# Substitutions in a minibinder against a bacterial Aha1-like protein

The target is a bacterial Activator of Hsp90 ATPase homologue 1/2-like C-terminal domain-containing protein: MVKNDFNSSISAKISASEAIKKISKIPEWWGITFAGNSEKQDDKFTVNMGGDSFFNFTVEELIPDKRVVWLVTDCNMPWYSDKKEWAKTKLIFDLNENNGMTELNFTHEGLTPNVECYNDCAPGWTHWIKTSLFSYFTTGKGIFRPPTK

The starting binder has 65 residues: QRIETYERLFGAYFMKYYAVLKEELKRRGLKLSDQEVKKYAKKLLKEDPEAFERLMEVVMDKAEQ

Binder helix 1 lies across the target's helical residues P123, G124, H127 and W128 and reaches the loops carrying G31, G50, W79 and F144 to P147. Helix 2 meets target P78, W79 and D120, while helix 3 sets acidic side chains beside target R145.

All structures and binding outcomes here come from prediction, with nothing measured. Each trial makes one substitution in the incumbent, the best binder so far.

## M15R

What happens when arginine replaces M15 in helix 1?

The variant is predicted to bind worse and is dropped. Arginine still rests against target W79 and C121, but binder K16 loses its hydrogen bond to the target's G31 backbone. A charge may be unwelcome among these nonpolar neighbours.

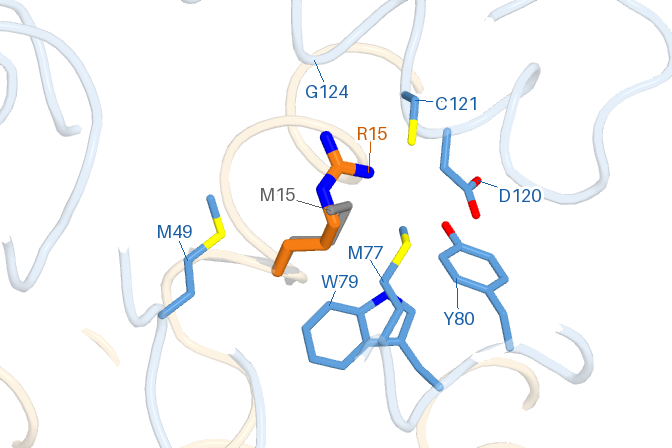
M15R, with the old side chain gray, the new one orange and target residues, including W79 and C121, blue. Throughout, dashed lines are the polar contacts of just the one model drawn; a bond that most other predictions lack is treated as absent in the text.

## F14M

How does methionine compare with the ring of F14 in helix 1?

Predicted binding is about the same, so the incumbent stays. Position 14 lets go of target W79, and binder Y13 loses target H127. Binder M15 meanwhile reaches target F55 and W86, which may offset those losses.

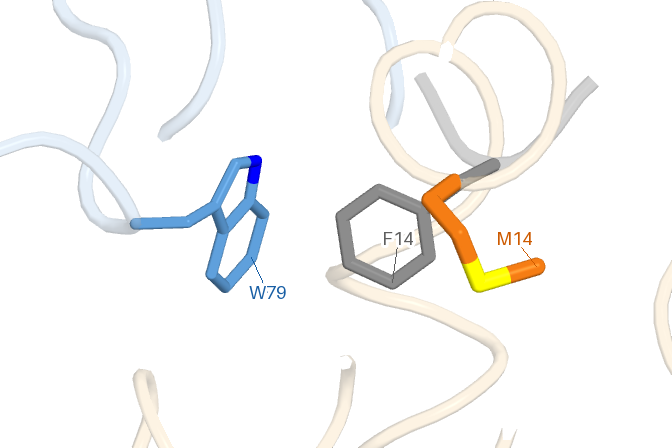
F14M beside target W79.

## E57Q

Does E57Q, which removes a negative charge from helix 3, make a difference?

It leaves predicted binding essentially unchanged and is not kept. Neither glutamate nor glutamine has a lasting contact with the target here.

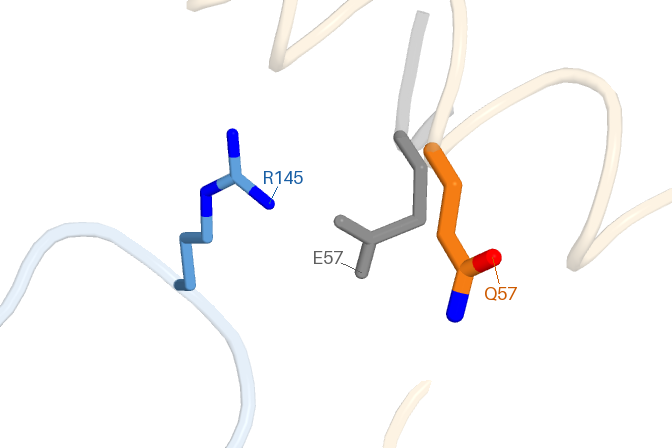
E57Q with target R145.

## E57R

What if E57R reverses that charge?

This variant is predicted to bind about as well as the incumbent, which stays. Binder M15 gains a contact with target D120, but the arginine, like the glutamate, finds no regular partner.

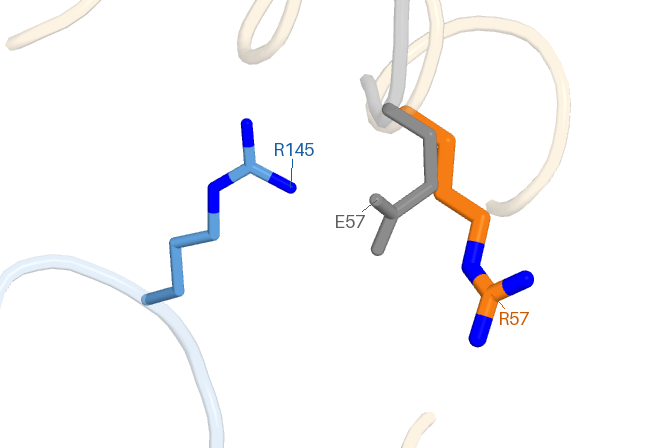
E57R with target R145.

## Y13M

What follows from exchanging Y13 in helix 1 for methionine?

Predicted binding holds level, and tyrosine is retained. Y13 lies against target H127, F144, R145 and P146, hydrogen bonding to H127 and the R145 backbone. Methionine keeps only P146, so the contacts do not explain why it is tolerated.

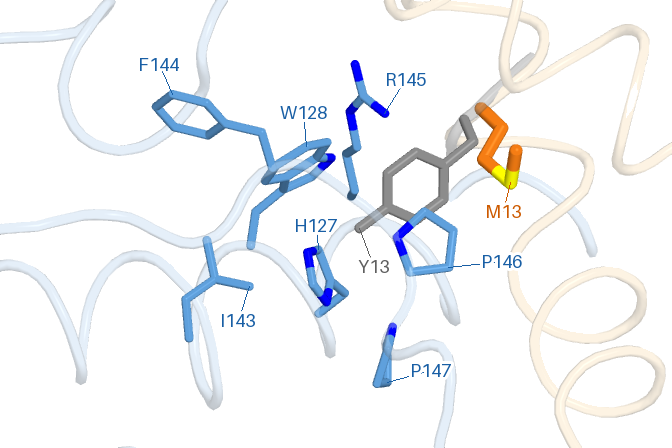
Y13M among target H127, F144, R145 and P146.

## K16M

How does uncharged methionine fare in place of K16 in helix 1?

There is no clear change in predicted binding, and the incumbent stands. Lysine hydrogen bonds to the backbone of target W30 and G31 and touches W128 and F144. Methionine keeps only W128 of these and adds target I32, so nonpolar packing may make up for the lost bonds.

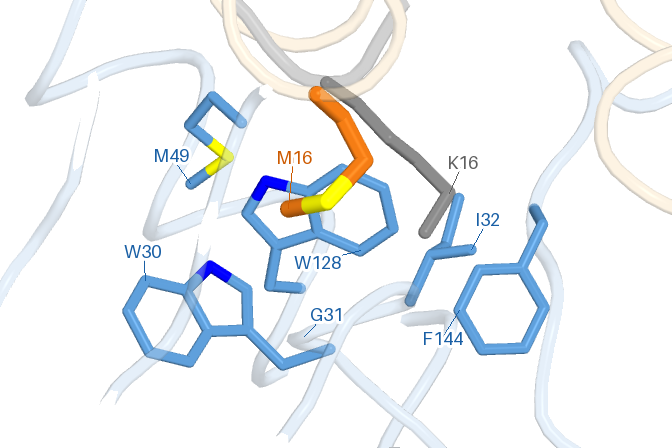
K16M near target W30, G31, I32 and W128.

## R2K

Does it matter whether position 2, early in helix 1, carries arginine or lysine?

The two are predicted to bind similarly, so arginine remains. Lysine gives up the contact with target P146, suggesting that this particular contact contributes little.

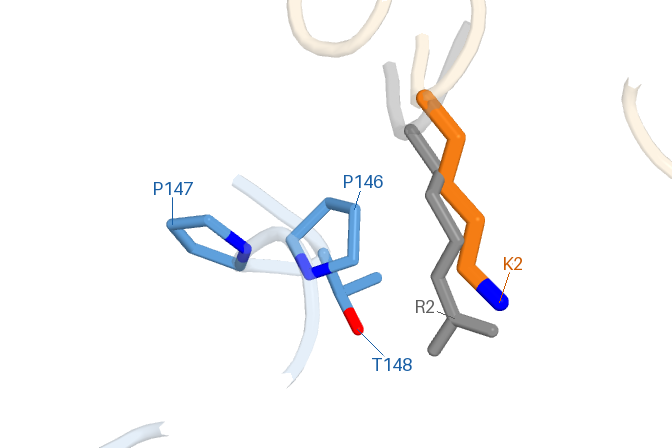
R2K near target P146, P147 and T148.

## E57V

What does a small, branched valine do in place of E57 in helix 3?

Predicted binding stays much the same, and valine is not adopted. Neither side chain engages the target consistently, which fits the tolerance for glutamine and arginine here.

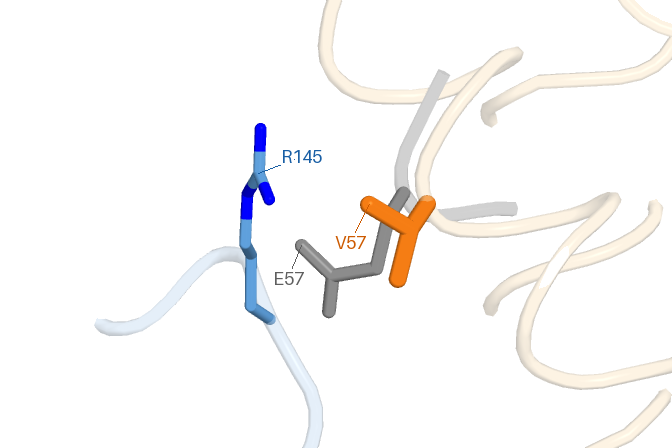
E57V with target R145.

## Q1S

What is the effect of shortening the binder's first residue with Q1S?

The variant ties with the incumbent in predicted binding and is set aside. This residue precedes helix 1 and settles against the target in neither form.

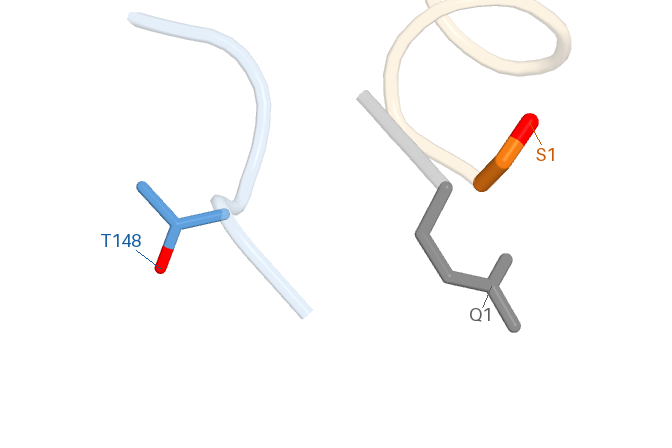
Q1S with target T148.

## K16I

What if K16 in helix 1 becomes isoleucine?

Predicted binding is stronger, and K16I enters the incumbent. Isoleucine keeps target W128 but gives up F144 and the hydrogen bonds to W30 and G31. Nearby, binder M15 trades target C121 for F55, and binder A19 forms a backbone hydrogen bond with target M49.

Since methionine made no difference here, removing the charge seems insufficient. Isoleucine's compact, branched shape may let the helix seat more snugly.

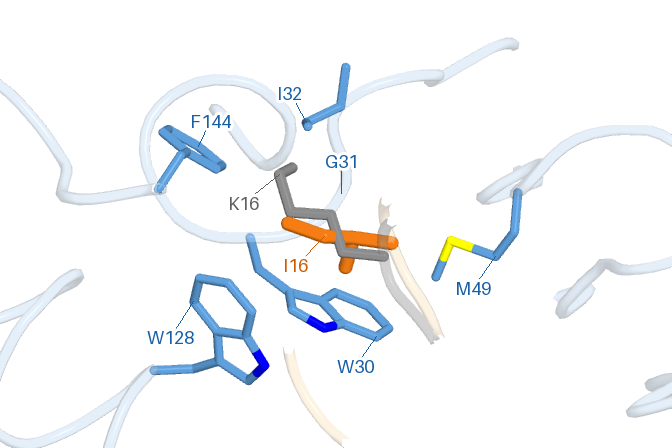
K16I near target I32, M49, W128 and F144.

## Y13L

With I16 in place, how does leucine compare with Y13?

Y13L is predicted to bind worse, so tyrosine stays. Leucine touches only target P146, losing the packing with H127, W128, F144 and R145 along with tyrosine's hydrogen bonds. Methionine lost much the same without penalty, perhaps because it is more flexible or because it was tried in a different incumbent.

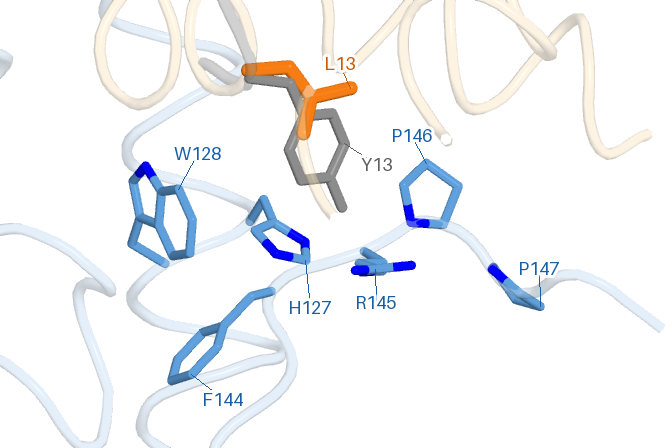
Y13L among target H127, W128, F144, R145 and P146.

## L9Y

What comes of placing tyrosine at L9 in helix 1?

The design is predicted to bind far better, and the incumbent becomes L9Y+K16I. Both side chains lie on target P123 and H127, but a broad aromatic ring may cover the proline and histidine rings more fully. Elsewhere, binder A12 gains target H127 and binder Y18 gains target P78, while A19 loses its backbone bond.

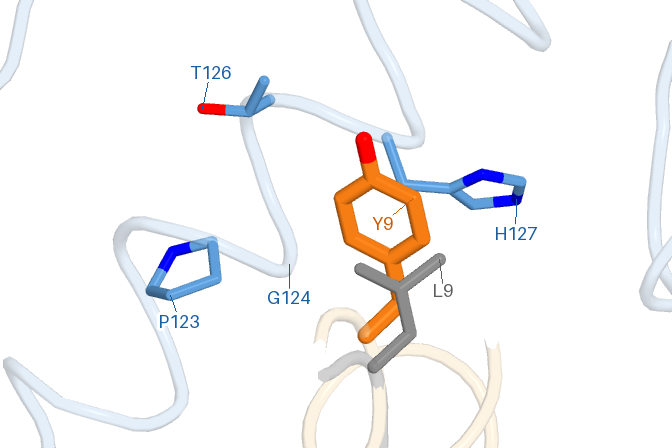
L9Y beside target P123, G124, T126 and H127.

## Y9Q

And if the new Y9 becomes glutamine?

Predicted binding is weaker, and Y9 is kept. Glutamine reaches target H127 but not P123, and binder Y18 parts from target P78. A slender polar side chain probably offers proline a poorer surface than a ring does.

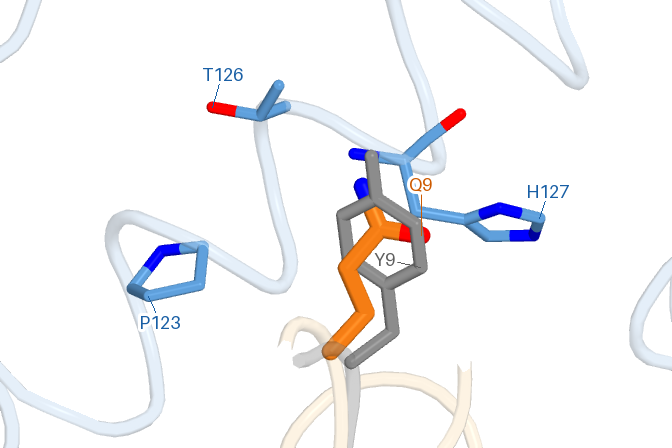
Y9Q beside target P123, T126 and H127.

## Q1N

Does asparagine in place of the terminal Q1 change anything?

Predicted binding is about equal, leaving the incumbent as it is. Neither amide holds on to the target. Binder M60 gains a backbone hydrogen bond to target R145 and binder Y18 loses target P78, with no evident net effect.

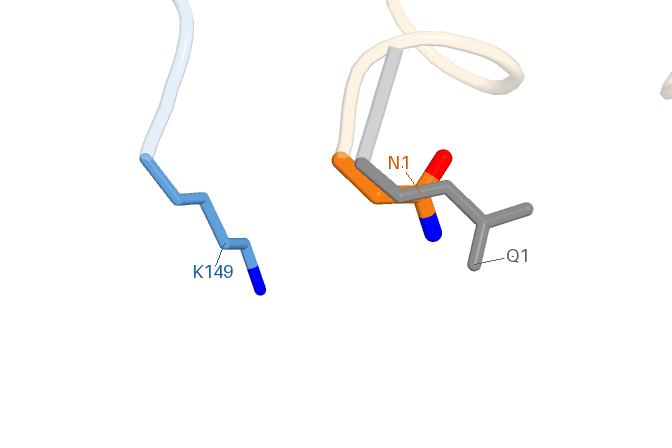
Q1N with target K149.

## K38Y

How does the design respond when K38 in helix 2 becomes tyrosine?

It is predicted to bind better, and K38Y is carried forward. Lysine lies along target W79 and Y80 and forms a salt bridge with D120. Tyrosine keeps both aromatic neighbours while packing against D120 and hydrogen bonding to it. Its ring probably suits this aromatic loop, with the hydroxyl still offering the acid a partner.

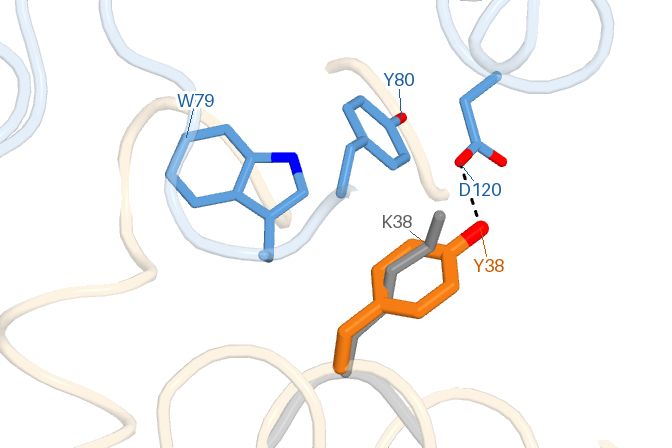
K38Y beside target W79, Y80 and D120.

## Y13Q

What does glutamine do in place of Y13 in this incumbent?

Predicted binding is far weaker, and the substitution is dropped. Tyrosine here spans target H127, F144, R145 and P146, whereas glutamine retains only P146. Binder R2 and T5 also lose target P146, although Y9 picks it up. Lost packing combined with a polar amide may be especially costly, but the differing incumbents limit comparison with methionine and leucine.

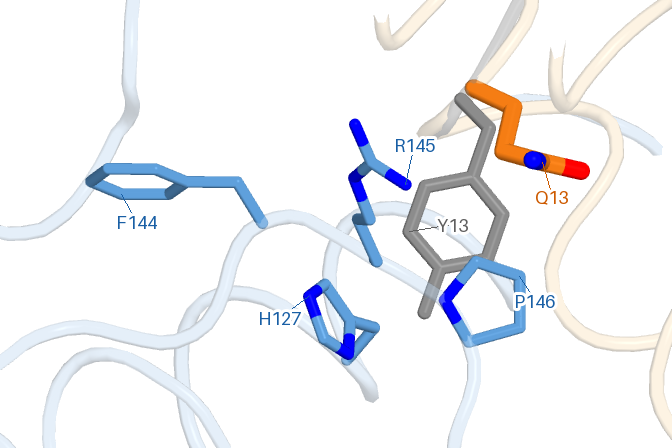
Y13Q among target H127, F144, R145 and P146.

## L9Y+K16I+K38Y

Which design ranks highest overall?

L9Y+K16I+K38Y does, and it is predicted to bind far better than the start, with a confidently modelled interface.

Its sequence is: QRIETYERYFGAYFMIYYAVLKEELKRRGLKLSDQEVYKYAKKLLKEDPEAFERLMEVVMDKAEQ

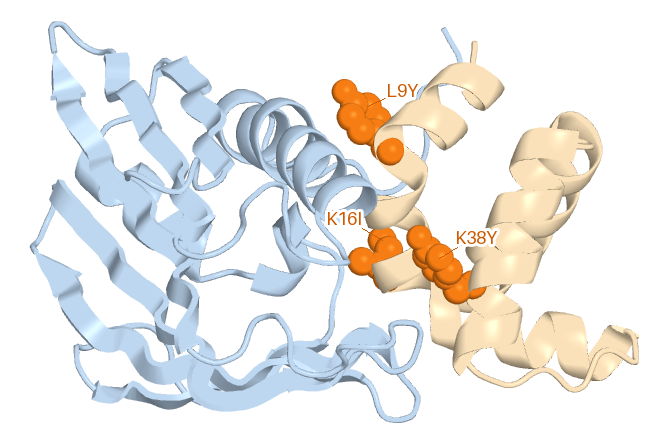
The whole final complex, with the target pale blue, the binder pale orange and the side chains of Y9, I16 and Y38 as orange spheres.

What does this target want from a binder?

The predictions favor an aromatic and nonpolar face on helix 1: tyrosine at 9 over target P123 and H127, tyrosine at 13 between H127 and the F144 to P146 loop, methionine at 15 against M49, F55 and W79, and isoleucine at 16 against I32 and W128. On helix 2 they favor tyrosine at 38, meeting target W79, Y80 and D120.

Binder E57, D61 and E64 form salt bridges with target R145 in the final model, though 57 tolerates substitution in the starting design and the other two are untested. Binder positions 1, 2 and 14 accept the changes tried without gain. The predictions argue against arginine at 15, glutamine at 9, and leucine or especially glutamine at 13.